# Fitting an antibody to an acidic face of Death-on-curing protein

A protein surface crowded with carboxylates poses an awkward chemical problem. Aspartate and glutamate are comfortable in water, and a binder that covers them has to replace the hydrogen bonds they give up. This site on Death-on-curing protein from Actinomycetes is such a surface, a stretch of acidic helices and loops with a few nonpolar side chains among them.

Target sequence: MTEYLDRDDVLVAGAAGVGVEFRVADYGLLDAAVARPQATAFGVDAYPDLFTKAAALLQFLVRNHALVDGNKRTAWAAAWTFLYLNGVELDPDVDVDDAENFINSVVTEGDSQLSELAPELRAFSSE

Starting antibody Fv: VH: EVKLVESGGDLVKPGGSLKLSCAASGFTVSDYNMSWVRQTPDKRLEWVATITHGDGKTYYPDSVKGRFTISRDNAKNTLYLQIDSLKSEDTAIYFCARRTSLLAMEYWGQGTSVTVSS VL: DIVMTQSPATLSVTPGDRVSLSCRASQTINYALHWYQQKSHESPRLLIKFADTLESGIPSRFSGSGSGSDFTLSINSVEPEDVGVYYCQNGRLKSTTFGGGTKLEIK

A model of the two together, with the target as the first chain:
Amino acid sequence: MTEYLDRDDVLVAGAAGVGVEFRVADYGLLDAAVARPQATAFGVDAYPDLFTKAAALLQFLVRNHALVDGNKRTAWAAAWTFLYLNGVELDPDVDVDDAENFINSVVTEGDSQLSELAPELRAFSSE
Amino acid sequence: EVKLVESGGDLVKPGGSLKLSCAASGFTVSDYNMSWVRQTPDKRLEWVATITHGDGKTYYPDSVKGRFTISRDNAKNTLYLQIDSLKSEDTAIYFCARRTSLLAMEYWGQGTSVTVSS
Amino acid sequence: DIVMTQSPATLSVTPGDRVSLSCRASQTINYALHWYQQKSHESPRLLIKFADTLESGIPSRFSGSGSGSDFTLSINSVEPEDVGVYYCQNGRLKSTTFGGGTKLEIK
Repeated sequence: MTEYLDRDDVLVAGAAGVGVEFRVADYGLLDAAVARPQATAFGVDAYPDLFTKAAALLQFLVRNHALVDGNKRTAWAAAWTFLYLNGVELDPDVDVDDAENFINSVVTEGDSQLSELAPELRAFSSE
Repeated sequence: EVKLVESGGDLVKPGGSLKLSCAASGFTVSDYNMSWVRQTPDKRLEWVATITHGDGKTYYPDSVKGRFTISRDNAKNTLYLQIDSLKSEDTAIYFCARRTSLLAMEYWGQGTSVTVSS
Repeated sequence: DIVMTQSPATLSVTPGDRVSLSCRASQTINYALHWYQQKSHESPRLLIKFADTLESGIPSRFSGSGSGSDFTLSINSVEPEDVGVYYCQNGRLKSTTFGGGTKLEIK
């Protein structure tokens, strides 16, 4: 059974990653991000696997600016918190430059990119 | 249509310099991670430079660091590779490539040939 | 730098054969492994990205598997047009390395 984040989980993850400058700009967008991994179409999960769900959460948070600042850091933290709850751990030896380059690229990619983002996000997992 | 066209390859003497160009069309060069990869006469592929999208950070293997410089001109939508202090081991076909965010090279040019010979 | 080791160096096959090409990384690279095909007188072409994700337009007879440090490219029924050299690539910003290649040829 998939374990999902609620609003407070994303806020805690974001606050831990961003620090004292963490502020929400739009709670509606934040709640939309939180709901995205559970989205369904015609009674079927829109994002059927863990990495696609995590990528959908990450992409929404990066692109829609629910926060005043720290949207990228919150997106990264929230995605990996979601994956952690579901038994997938981030590689502790991940290179910061690789992670930063990945998260920056999410801003510029088009609408059809979840099939690309999910395997890229998986590439940072310890297994 | 994504297209990459390399030029500027030549026959040069050791110790010389050369500047390679990669003209890009169908996309904006600064929006993508871009790399140079060379293929030596023994058919081995060797990455030699990357410039990241946006902020333009550059990366090089130790074997060419200090001699190779990747750059881009966004007005011309063109990627460059400056090669200084040329050595015989720099003899290769040089390709430019557009990379995904985790650096698969999804588009390649046709390559430009560099020969370093006395 | 991460060393990528491919085997075998050359693979001679009959059309219709199922084949497997091996790539091993000197340290774990998780799923950051890409496969390329280079036909004679052509530039390399991306086949598989992130160990197992088939690039758009690549025939479904190609597949990738593995993670960590051991990876396999499989062709479930080799066709004559598959002749060429296959390279694996580690996709890190600081250390982008290619394997030495496996040459696939028809008997």

Residues are numbered sequentially along each chain, not by an antibody numbering scheme. All structures and binding effects here are computed predictions, not measurements. Each variant is built on the best design so far, the incumbent, and compared with it.

## Heavy-chain H53N

Predicted binding is improved by heavy-chain H53N. In CDR-H2, the histidine packs against target N104 and S105 and hydrogen-bonds to target N101 and the nearby backbone. The smaller asparagine simply hydrogen-bonds to target S105, which heavy-chain S101 releases.

Meanwhile, heavy-chain D31 gains a backbone hydrogen bond to target T108, and heavy-chain Y32 settles against target E109. Removing the ring may let the neighbouring loop sit closer. This variant becomes the incumbent.

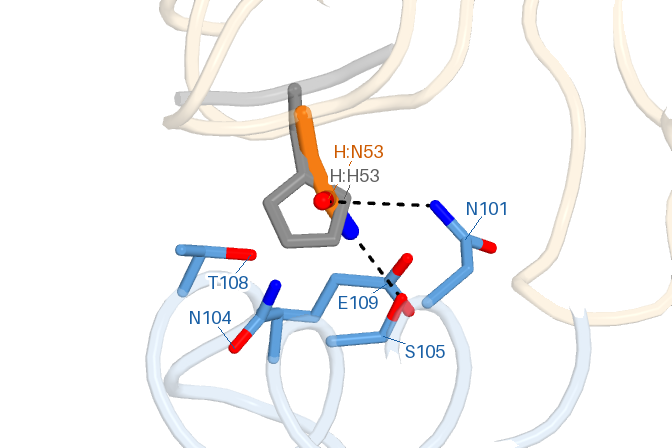
Heavy-chain H53N near target N101, N104 and S105, with the old side chain gray, the new one orange and target residues blue. Throughout, dashed lines are the polar contacts of just the one model drawn; the text goes by what most predictions agree on, which may be fewer bonds.

## Light-chain F50N

Light-chain F50N scores below the incumbent. The CDR-L2 phenylalanine lies across target P119, E120 and A123, whereas asparagine keeps only the backbone hydrogen bond to target R122. A new hydrogen bond from heavy-chain S101 to target E109 does not compensate. Proline and alanine offer a nonpolar patch that probably suits a ring better than a small amide, so F50 stays.

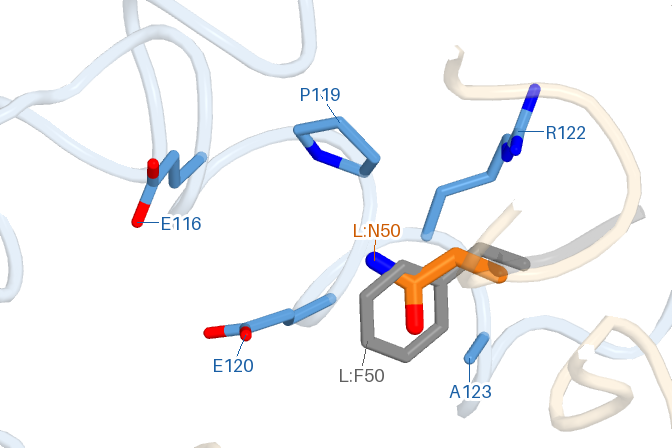
Light-chain F50N with target P119, E120, R122 and A123.

## Heavy-chain N33D/D55G and light-chain K94R

With heavy-chain N33D/D55G and light-chain K94R, predicted binding is sharply reduced. In the incumbent, heavy-chain N33 hydrogen-bonds to target N101, heavy-chain D55 grazes target N104, and light-chain K94 forms salt bridges with target D95 and D97.

The variant cannot be placed reliably on the target, so its contacts are unknown. Trading an amide for a carboxylate on this acidic face could be costly, but no single mutation can be blamed.

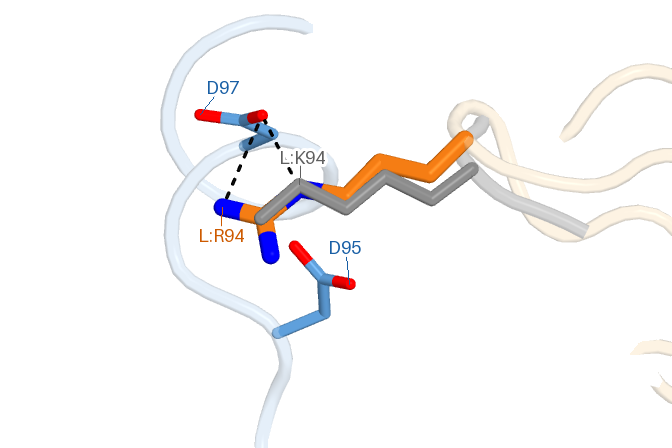
Light-chain K94R with target D95 and D97.

## Light-chain R92H

Light-chain R92H leaves predicted binding unchanged. This CDR-L3 arginine only brushes target D98 in the incumbent, and histidine hydrogen-bonds to it. The new bond may be worth little more than the water it replaces. The arginine is retained.

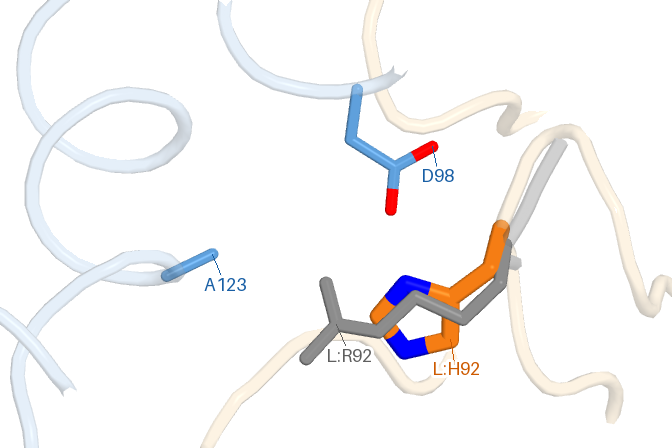
Light-chain R92H with target D98 and A123.

## Heavy-chain Y32K

Heavy-chain Y32K ranks about level with the incumbent. In CDR-H1, tyrosine packing on target E109 gives way to a lysine salt bridge, and heavy-chain Y59 gains packing on target D97. The charges match, but pairing with a loop glutamate may only repay the lost ring contact. Y32 remains.

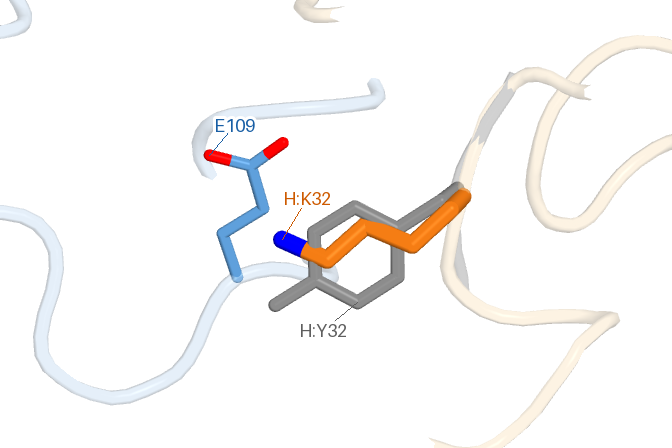
Heavy-chain Y32K with target E109.

## Light-chain L93F

Light-chain L93F is expected to be a much weaker binder. The CDR-L3 leucine packs on target D97 and N101 while its backbone hydrogen-bonds to target D98. Phenylalanine packs on D98 and N101 instead, the backbone bond disappears, and heavy-chain Y59 loses its hydrogen bond to D97. The ring seems to fit this helix less well than the branched leucine, which is kept.

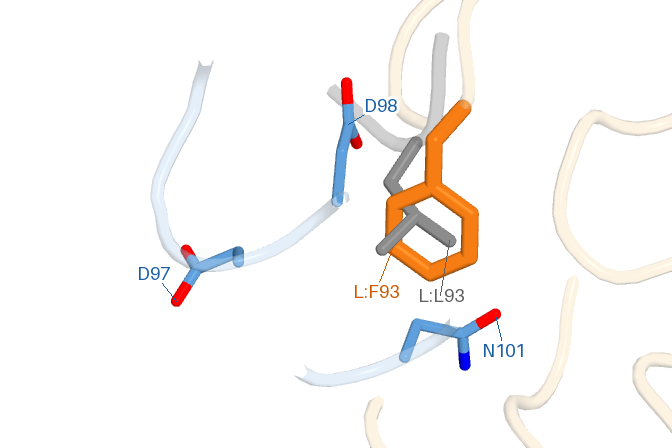
Light-chain L93F with target D97, D98 and N101.

## Light-chain T53F

Light-chain T53F is not expected to alter affinity appreciably. The CDR-L2 threonine makes only glancing contact with target P119 and R122, while phenylalanine reaches across target S115, E116 and P119. The contacts do not explain why the extra packing brings no benefit, and the incumbent stands.

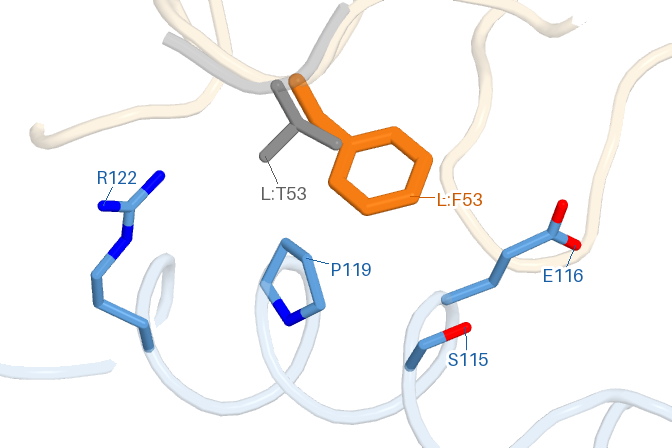
Light-chain T53F with target S115, E116, P119 and R122.

## Heavy-chain D31G/D55E/S101A

Heavy-chain D31G/D55E/S101A ranks lower than the incumbent. Glycine at 31 preserves the backbone hydrogen bond to target T108 but loses the packing there. Glutamate at 55 brings its negative charge close to target E100. In CDR-H3, alanine still touches target F102 but lacks the hydroxyl that bonded to target E120. Any of these could contribute, and none is carried forward.

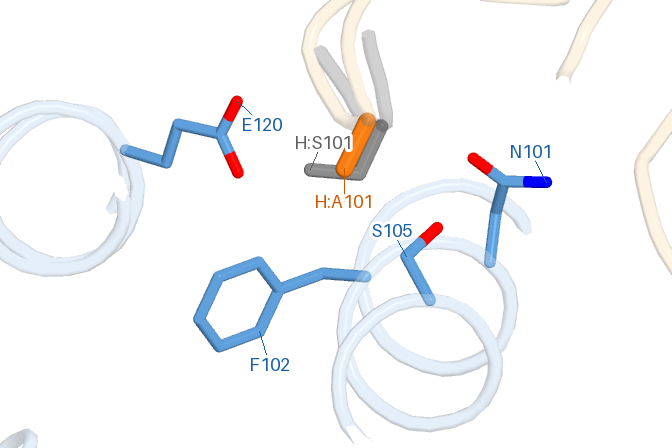
Heavy-chain S101A with target N101, F102, S105 and E120.

## Heavy-chain R99D/L102G and light-chain A32R

Together, heavy-chain R99D/L102G and light-chain A32R are expected to enhance affinity. Beforehand, heavy-chain L102 in CDR-H3 packs on target D98, A123 and F124, and light-chain A32 in CDR-L1 scarcely reaches A123. Afterwards, the light-chain arginine packs on that same patch and forms salt bridges with target D98 and E120, while heavy-chain G102 hydrogen-bonds to E120 through its backbone.

Glycine appears to vacate room for a side chain better matched to the site: arginine's hydrocarbon stem can cover nonpolar surface while its charged tip pairs with carboxylates. That is an inference, since the mutations arrive together.

Heavy-chain position 99 stays marginal to target E109 with either charge. Elsewhere in the heavy chain, S101 takes back the hydrogen bond to target S105 from N53, which now packs on target N104, and Y59 packs on target D97. All three mutations join the incumbent.

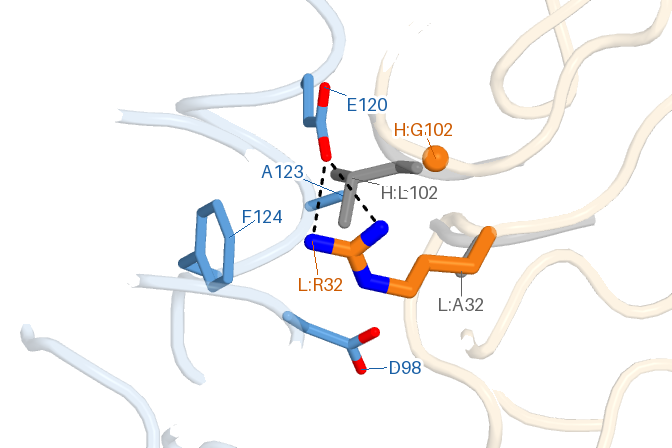
Heavy-chain L102G and light-chain A32R with target D98, E120, A123 and F124.

## Heavy-chain G102A

Predicted binding is reduced by heavy-chain G102A. Alanine packs on target E120 but loses glycine's backbone hydrogen bond to it. Heavy-chain S101 gains a backbone bond to target N101, while heavy-chain E106 comes near the like charge of target E116. With light-chain R32 present, even a methyl group may crowd this spot or alter the loop's shape. Glycine stays.

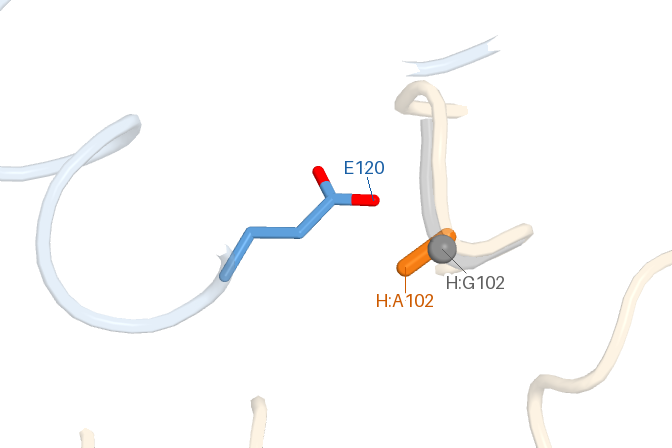
Heavy-chain G102A with target E120.

## Heavy-chain N53T/S101N and light-chain L93G

The combination of heavy-chain N53T/S101N and light-chain L93G scores far below the incumbent. Threonine gives up the packing on target N104 and finds no lasting partner. The new heavy-chain asparagine keeps serine's hydrogen bonds to target S105 and E120, but packs on E120 instead of F102. Light-chain G93 loses leucine's packing and backbone bond, leaving only a faint contact with target D98.

Heavy-chain D31 and N33 also lose their hold on target T108 and N101, respectively. The losses are too widespread to assign to one mutation, and the variant is dropped.

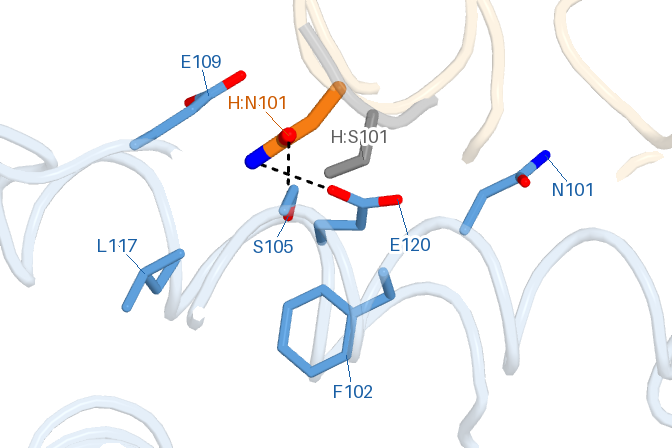
Heavy-chain S101N with target F102, S105 and E120.

## Heavy-chain Y59D and light-chain Y31W/L93F

Heavy-chain Y59D with light-chain Y31W/L93F is expected to reduce affinity greatly. The CDR-H2 tyrosine packs on and hydrogen-bonds to target D97, whereas aspartate, with the same charge as that partner, makes no stable contact. Light-chain W31 extends its predecessor's packing on target R122 and A123 to E127. Light-chain F93 keeps leucine's contacts this time and adds packing on target D98.

Light-chain R92 gains salt bridges with target D95 and D98, and heavy-chain N53 bonds to target T108, but heavy-chain D31, Y32 and N53 all lose packing. L93F is costly alone in an earlier incumbent, so Y59D need not be responsible. None is adopted.

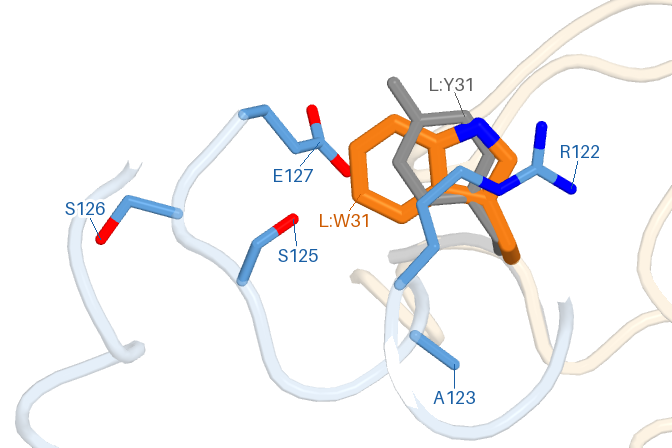
Light-chain Y31W with target R122, A123 and E127.

## Light-chain Y31K/D52Y/R92K

Light-chain Y31K/D52Y/R92K scores about the same as the incumbent. Lysine at 31 packs on target R122 and A123 as tyrosine did. Position 52 exchanges a salt bridge with R122 for aromatic packing, and position 92 remains barely in reach of target D98.

Light-chain N30 gains packing on target E127, but heavy-chain Y59 lets go of target D97, light-chain R32 loses target F124, and heavy-chain E106 nears target E116. Gains and losses may cancel, and the incumbent holds.

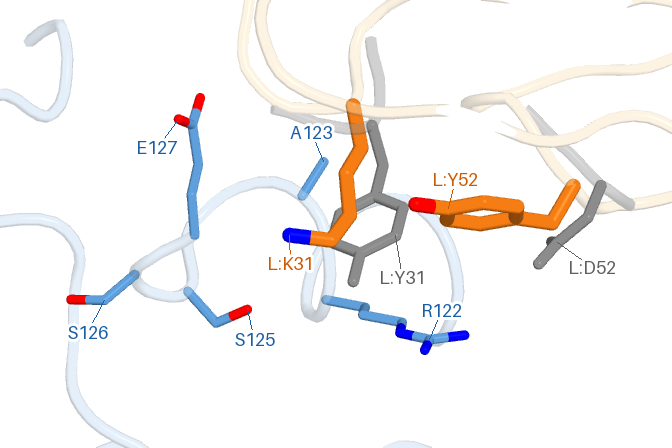
Light-chain Y31K/D52Y with target R122, A123 and E127.

## Heavy-chain D31S/S101K and light-chain R92Y

Predicted binding is essentially unchanged by heavy-chain D31S/S101K with light-chain R92Y. Heavy-chain S31 keeps the contacts with target T108 and adds a hydrogen bond to its backbone. Heavy-chain K101 leaves target F102 and E120 to pack on S105 and L117, form a salt bridge with E109 and hydrogen-bond to S112.

Light-chain Y92 is as peripheral as the arginine. Light-chain N30 loses its bond to the target S125 backbone, and light-chain R32 its packing on target D98. This looks like an even trade, and it is not carried forward.

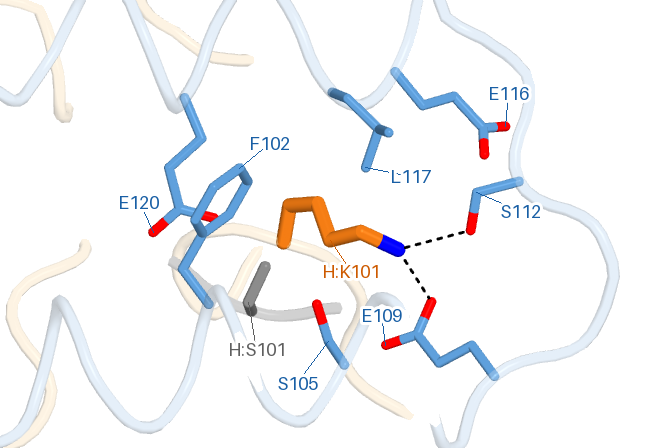
Heavy-chain S101K with target S105, E109, S112 and L117.

## What this target wants

The best design carries heavy-chain H53N/R99D/L102G and light-chain A32R. It ranks far above the starting antibody, and its interface is predicted with confidence.

Final antibody Fv: VH: EVKLVESGGDLVKPGGSLKLSCAASGFTVSDYNMSWVRQTPDKRLEWVATITNGDGKTYYPDSVKGRFTISRDNAKNTLYLQIDSLKSEDTAIYFCARDTSGLAMEYWGQGTSVTVSS VL: DIVMTQSPATLSVTPGDRVSLSCRASQTINYRLHWYQQKSHESPRLLIKFADTLESGIPSRFSGSGSGSDFTLSINSVEPEDVGVYYCQNGRLKSTTFGGGTKLEIK

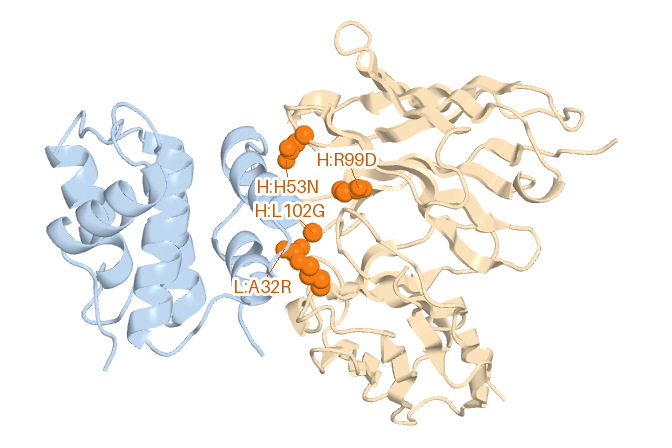
The final complex, with the target pale blue, the binder pale orange and side chains that differ from the start as orange spheres.

The predictions favor a long, positive side chain at light-chain 32, bridging target D98 and E120, with glycine beside it at heavy-chain 102. They prefer asparagine to histidine at heavy-chain 53, an aromatic ring at light-chain 50 over target P119 and A123, and leucine at light-chain 93 against target D97 and N101.

Supporting contacts come from light-chain K94 at target D95 and D97, and from heavy-chain N33, K57, Y59 and S101 at target N101, E100, D97 and E120, respectively. None of these is mutated alone, so their individual worth is uncertain.

The predictions argue against enlarging heavy-chain G102, replacing light-chain F50 with a small amide, or putting a ring at light-chain 93. More tentatively, they discourage new acids facing the target's carboxylates. Extra contacts at heavy-chain 32 or light-chain 53 and 92 bring no expected gain: even on this acidic face, a new salt bridge does not guarantee better predicted binding.